# A helical minibinder against an Enterocloster 4Fe-4S protein

The binder covers a mixed surface on a 4Fe-4S binding domain protein from Enterocloster. A short target helix, bearing hydrophobic and charged side chains, lies between two loops, and a patch of strands extends the site to one side. The binder is an 89-residue minibinder that meets this surface with its first and third helices. All structures and binding effects described here come from computation, and none from experiment.

Target sequence: MRQVGLYTEWEICTGCNACQIACKDAHDLPLGVNLLKVRCRETRENGQITVRFQPETCRQCRNAPCARACLAGALFFRADGTVGYRRELCSGCGSCRSACPFGQIYPARPQSGIYRCDGCYERRKRGEEPVCVLACPVNCLRFGARDEREEACP

Starting binder sequence: GKLYKIIRKILFDQMAILNSILKQIYVFVRKNGKKGKKIIKKILKILRKIAKKLLKIAKKVLSKKHFKHFLEQYNIFEENHKKIIKLLN

Predicted structure:
Amino acid sequence: MRQVGLYTEWEICTGCNACQIACKDAHDLPLGVNLLKVRCRETRENGQITVRFQPETCRQCRNAPCARACLAGALFFRADGTVGYRRELCSGCGSCRSACPFGQIYPARPQSGIYRCDGCYERRKRGEEPVCVLACPVNCLRFGARDEREEACP
Amino acid sequence: GKLYKIIRKILFDQMAILNSILKQIYVFVRKNGKKGKKIIKKILKILRKIAKKLLKIAKKVLSKKHFKHFLEQYNIFEENHKKIIKLLN
Repeated sequence: MRQVGLYTEWEICTGCNACQIACKDAHDLPLGVNLLKVRCRETRENGQITVRFQPETCRQCRNAPCARACLAGALFFRADGTVGYRRELCSGCGSCRSACPFGQIYPARPQSGIYRCDGCYERRKRGEEPVCVLACPVNCLRFGARDEREEACP
Repeated sequence: GKLYKIIRKILFDQMAILNSILKQIYVFVRKNGKKGKKIIKKILKILRKIAKKLLKIAKKVLSKKHFKHFLEQYNIFEENHKKIIKLLN
């Protein structure tokens, strides 16, 4: 079945952070917590340097290690291919954070729980785009099924 | 209120534009080295003046919480500005 997640057209991203800011504001995230982060990547190929900016967030893994590690059942698989989170079931054990190979899960201090990208599930249920997609001034973000060229989660 | 949310969005959008411009200058300098060093330094000086004016406005207008978030974006600007200057020197 298809992998669902945030799709980035890296060639046109300018690195402005509008998506990161929108996500932080919409989800009332504390200082220092960013669920979407714009990464600068440099590569050298045939003596030429390419610099690109890529927004990165939770990949909504199909066989999510975080959900598999969650014995309390707080992290679960949704029918739409995303991973959900029930804070009231979270024991605060941190197994999900250790299990995520991409470092996309953050502790919610001082309370027990976590912050992670949920794909803006409530917005998507209403037929609305994730806030990061809406905020991008160059329209380089899409949320949905990924094609085969995109990197899949483990 | 509503007016505060609009002002907040405008300030953050302006900071994002400045970071975008600065990052594109970074891309140019990484690709071309010190080519155009003199004009690039002039542009960087102007951008920094604008960013500092935005920071002053943000400090006066935003709540303490939102100003701390704005300061995060301003510090990204300053870090990249320093990085570009170092590459040109």

Binder helix 1 runs from the target's D25 and I21, past the loop containing T14, G15 and C16, to the strand residues E42, V51 and F53. Helix 3 faces the target's N17, I21 and K24, along with the loop containing D28, L31 and G32. Each mutant is made from the running best, initially the starting design, and compared with it. Edits always refer to binder residues.

## Contacts at the target's loops and strands

The first mutant is Q24L+E72W. On helix 1, Q24 hydrogen-bonds to the backbone of target T14. On helix 3, E72 forms a salt bridge with target K24, rests against L31 and hydrogen-bonds to the backbone of G32. The pair is predicted to be strongly deleterious, and the model cannot place the binder with confidence. Losing polar contacts on both helices may be responsible, as may the bulk of tryptophan, but the edits cannot be separated.

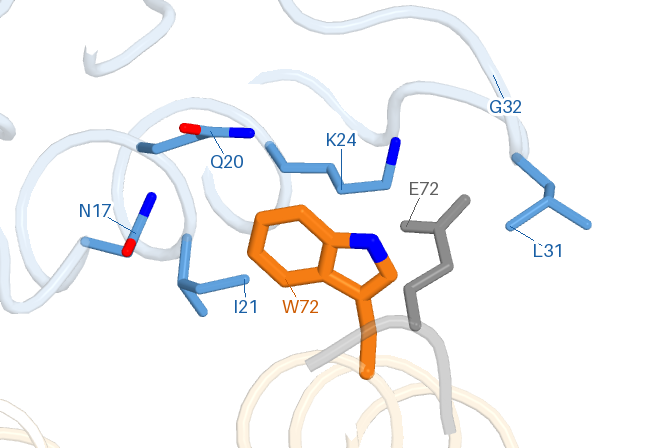
E72W near target K24, L31 and G32, with the old side chain in gray, the new one in orange and target residues in blue. Throughout, dashed lines are the polar contacts of just the one model drawn; the description keeps to bonds found in a majority of the models.

Y26Q changes a helix 1 tyrosine that lies against target E42 and V51 and hydrogen-bonds to E42. This mutant is a much poorer predicted binder, with no reliable docked structure. Glutamine can still donate a hydrogen bond, so the missing feature is probably the ring's broad packing surface.

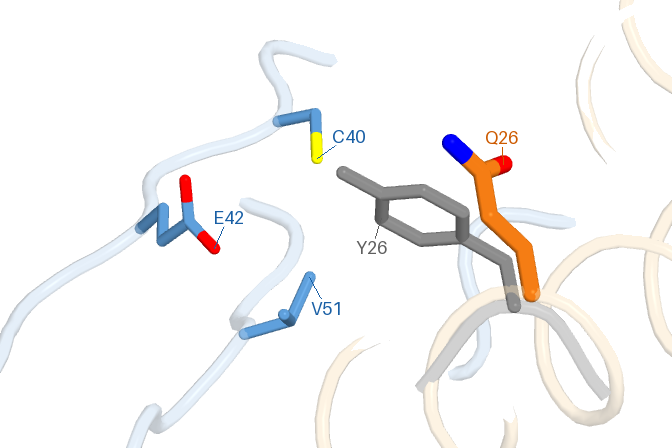
Y26Q beside target C40, E42 and V51.

R8S+Y26I puts isoleucine in place of the same tyrosine and also replaces R8, which forms a salt bridge with target D25. Together the edits are predicted to destabilize the complex severely, and the binding mode is again uncertain. Contacts at opposite ends of the helix 1 interface change at once, so the loss cannot be assigned to either.

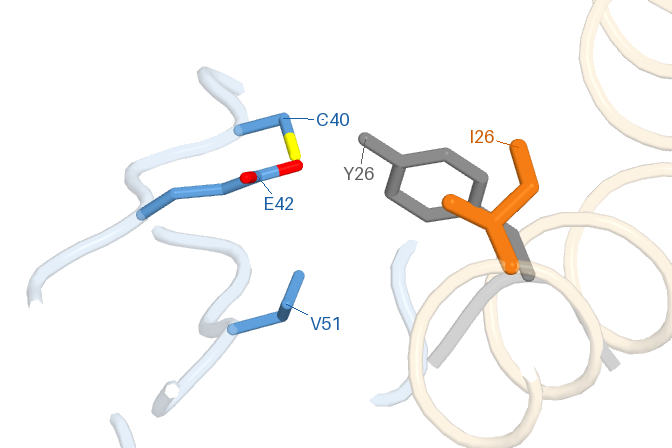
Y26I beside target C40, E42 and V51, with the mutant laid onto the earlier design's pose.

E72M, on its own, replaces the glutamate that engages target K24, L31 and G32. It is predicted to be deleterious. Methionine packs against target I21 and K24 but makes neither the salt bridge nor the backbone hydrogen bond. Nearby, binder H69, Q73 and I76 gain contacts, while R8 loses its bridge to target D25, S20 leaves C16 and K68 leaves L31. Hydrophobic packing seems an inadequate substitute for a carboxylate here. The starting design remains the running best.

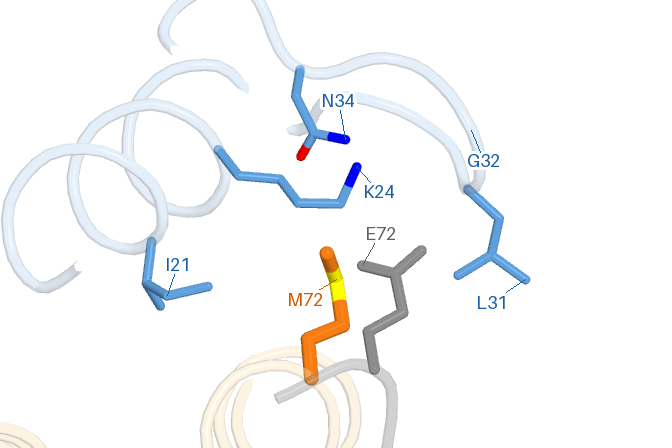
E72M among target I21, K24, L31, G32 and N34.

## Helix 1 at D25 and at the strands

F12Y adds a hydroxyl to a ring that sits on target I21. The edit is predicted to be strongly beneficial, and this mutant becomes the running best. Tyrosine keeps the I21 contact while also packing against and hydrogen-bonding to target D25. On helix 3, K65 settles against target D28, and E72 gains packing on K24 and a hydrogen bond to N34, although K68 loses L31. Tyrosine likely suits this spot because a hydrophobic side chain and a carboxylate lie side by side, and it can serve both.

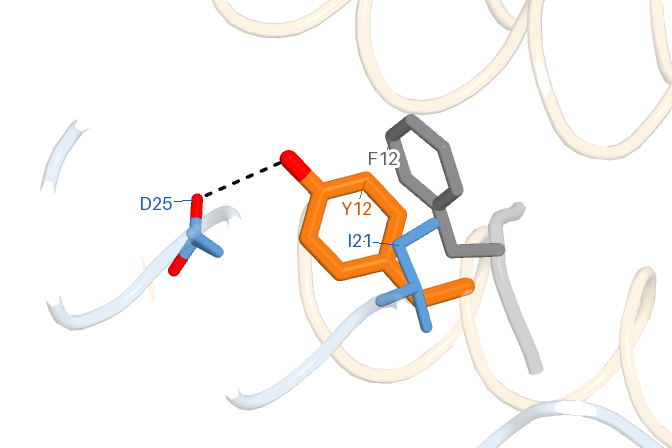
F12Y next to target I21 and D25.

R8S now appears alone, replacing the arginine paired with target D25. The result is a far poorer predicted binder. Serine makes no lasting contact with the target, and the hydrogen bonds from binder Y12 to D25 and from binder E72 to N34 disappear too. Beyond supplying a complementary charge, the arginine may hold D25 where the tyrosine can reach it.

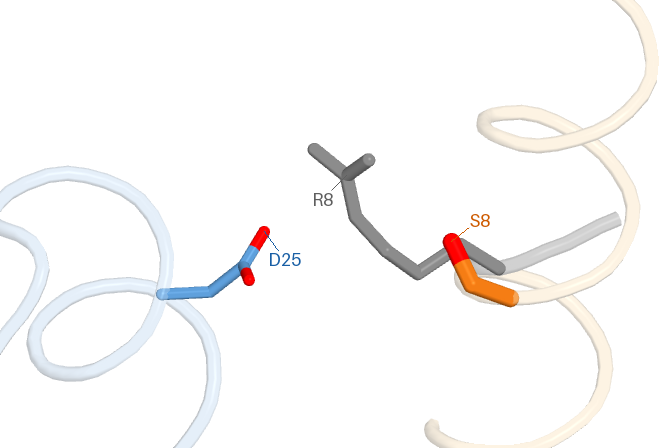
R8S and target D25.

Y26V puts a small, branched side chain in place of the tyrosine on target E42 and V51. It is predicted to destabilize the complex greatly. Valine has no persistent target contact, which suggests that hydrophobicity is of little use here without enough reach to meet the strands.

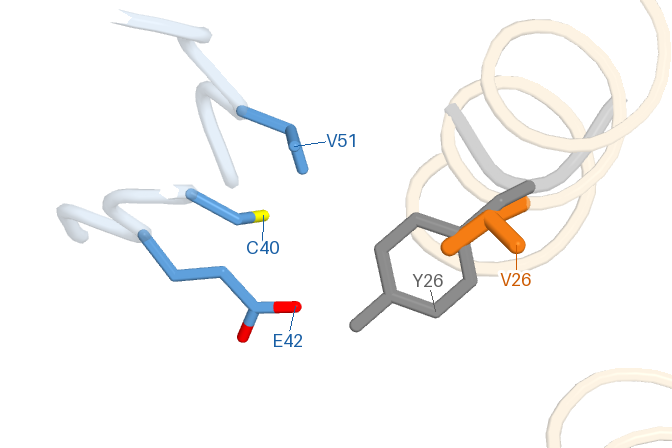
Y26V beside target C40, E42 and V51.

## A binder loop and the edge of the strand patch

G36L changes a glycine in a binder loop that has no steady contact with the target. The edit is predicted to be beneficial and is carried forward with F12Y. Leucine does not engage the target either, so the contacts do not explain the gain. An effect on the binder's own conformation is possible.

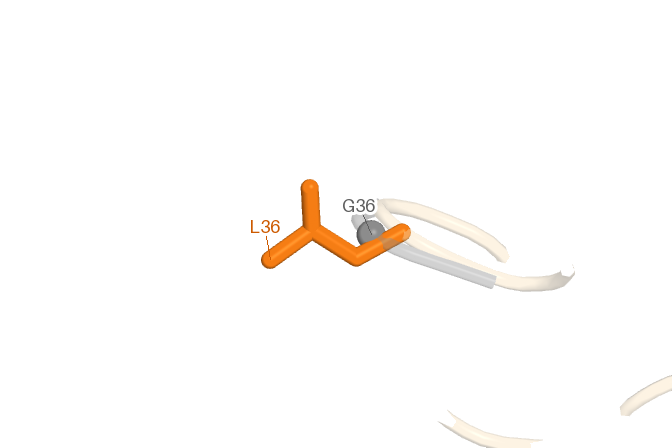
G36L, with no target residue close enough to be drawn.

K23R exchanges one long cation for another on helix 1. The lysine packs against target G15 and F53 and hydrogen-bonds to N17 and the G15 backbone. The swap is predicted to be neutral and is not kept. Arginine preserves everything except the N17 bond, so that bond apparently contributes little.

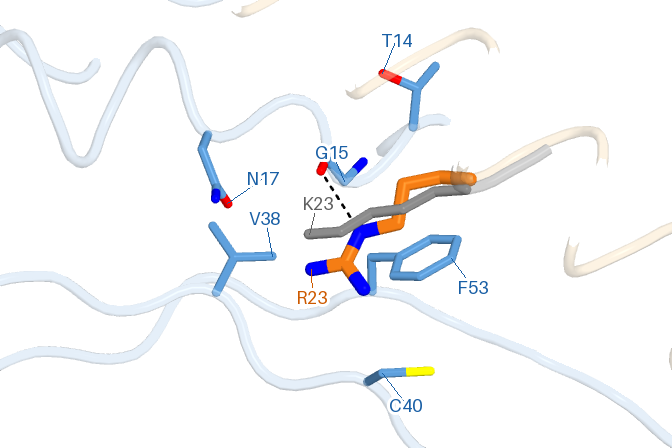
K23R near target T14, G15, N17 and F53.

A16L+E72M alters both helices. A16 sits against target C16 and A18, while E72 at this stage contacts K24, L31, G32 and N34. The combination is predicted to be highly deleterious and yields no trustworthy pose. Leucine may crowd a space that fits alanine, but E72M was already unfavorable in the starting design, so the share due to A16L is unknown.

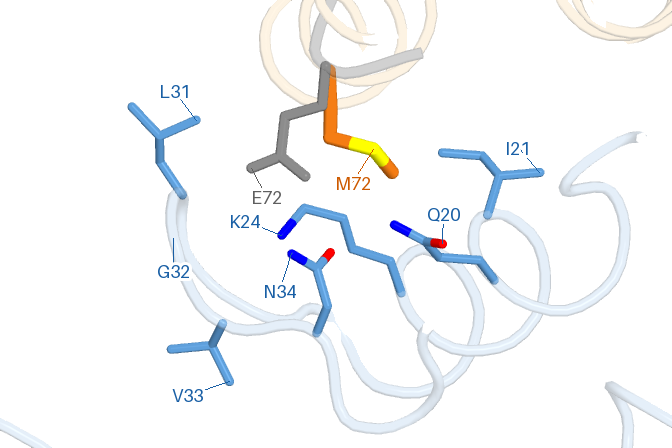
E72M near target I21, K24, L31, G32 and N34.

Y26F removes only the hydroxyl from the tyrosine that packs on target E42 and V51 and hydrogen-bonds to E42. This is predicted to be neutral, and the running best keeps its tyrosine. Phenylalanine gives up E42 but stays on V51. Set beside the glutamine and valine results, this suggests that the aromatic ring matters and its hydrogen bond is dispensable.

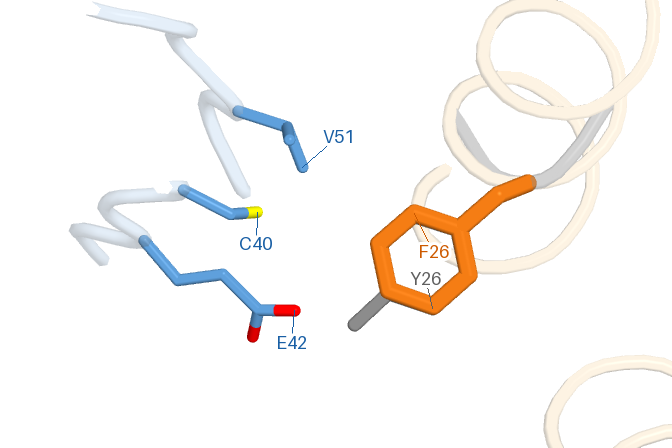
Y26F beside target C40, E42 and V51.

## Along the target helix and its flanking loops

Q73Y replaces a helix 3 glutamine that hydrogen-bonds to target N17 and packs against N17 and I21. The mutant is neither a better nor a poorer predicted binder, and it is set aside. Tyrosine retains the packing and hydrogen-bonds to the C16 backbone instead. Binder I76 gains contact with target N17, while S20 loses C16 and H69 loses D25. These changes seem roughly to cancel.

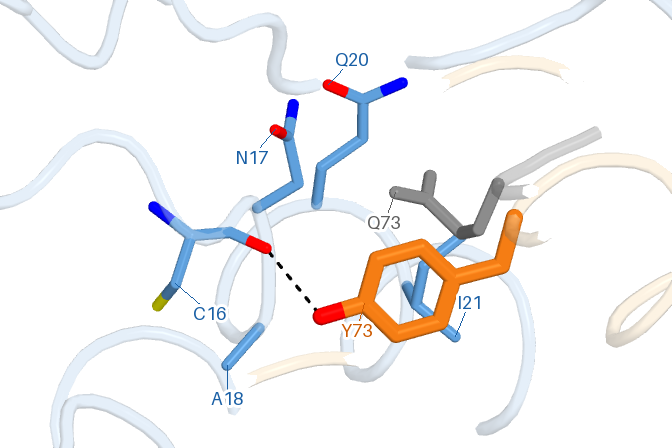
Q73Y near target C16, N17 and I21.

Y12M+K65S replaces the tyrosine on target I21 and D25 together with the helix 3 lysine that forms a salt bridge with D28. It is predicted to destabilize the complex substantially. Methionine keeps only I21, and serine scarcely reaches D28. New hydrogen bonds from binder H69 to D25 and from Q73 to the C16 backbone evidently do not compensate. Losing the D25 interaction fits the lesson of F12Y, but the lost salt bridge could also contribute.

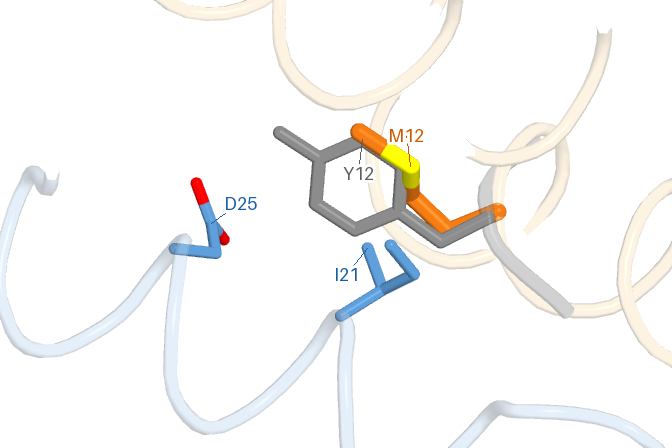
Y12M next to target I21 and D25.

In N19Q+H69Y, the helix 1 asparagine touches target C16, and the helix 3 histidine lies against K24 and D25. The pair is predicted to stabilize the complex and joins the running best. Glutamine stays on C16. Tyrosine keeps the histidine's contacts, extends onto target L29 and L31, and hydrogen-bonds to the L29 backbone. Binder K68 regains L31, while K23 loses its bond to N17 and E72 loses its N34 bond and its packing on K24. The tyrosine's wider footprint is a plausible source of the gain, although neither edit is tested alone.

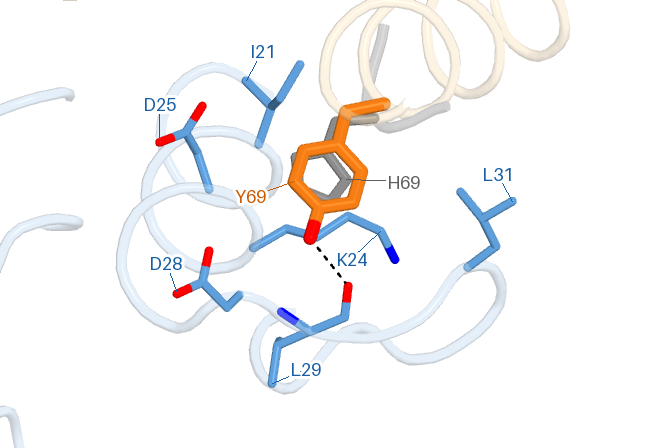
H69Y among target K24, D25, L29 and L31.

K23L removes the charge from the lysine that packs on target G15 and F53 and hydrogen-bonds to the G15 backbone. The edit is predicted to be neutral and is not adopted. Leucine retains the packing without the hydrogen bond, while binder S20 loses contact with C16 and Q24 loses its bond to T14. Since lysine, arginine and leucine all perform similarly, the aliphatic part of the side chain probably does the useful work.

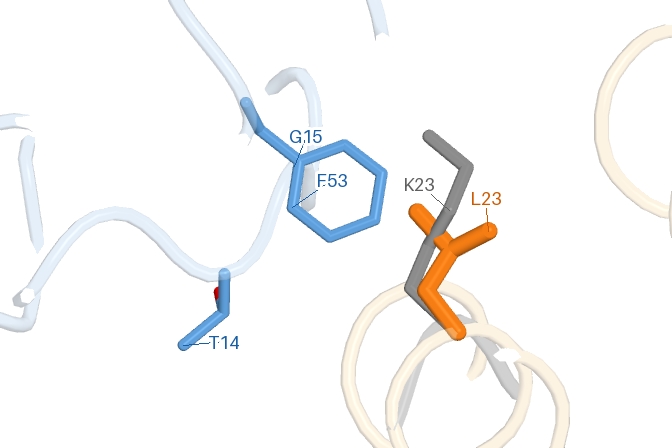
K23L near target T14, G15 and F53.

## The assembled interface

The best design overall carries F12Y+N19Q+G36L+H69Y. It is a far better predicted binder than the starting design, and its interface is modelled with confidence.

Final binder sequence: GKLYKIIRKILYDQMAILQSILKQIYVFVRKNGKKLKKIIKKILKILRKIAKKLLKIAKKVLSKKHFKYFLEQYNIFEENHKKIIKLLN

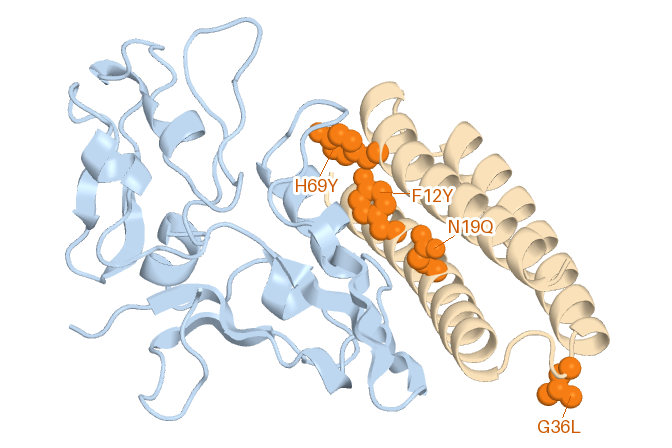
The final complex, with the target in pale blue, the binder in pale orange and the side chains that differ from the start as orange spheres.

## What this target wants

The predictions favor a binder that engages target D25 with both an arginine at position 8 and a tyrosine at position 12, whose ring also covers I21. They favor an aromatic ring, tyrosine or phenylalanine, at position 26 against target V51, and glutamate at position 72 to meet K24 and the G32 backbone. Tyrosine at 69, reaching the target's L29 and L31, is favored in combination with glutamine at 19. Leucine at 36 is also preferred, for reasons the interface does not show.

Binder position 23 accepts a charged or hydrophobic side chain that packs on target G15 and F53, and position 73 accepts glutamine or tyrosine. Binder A16, Q24 and K65 are sensible to retain, though they were changed only alongside other residues. The predictions argue against shortening R8, removing the ring at 26, or trading the carboxylate at 72 for a hydrophobic side chain.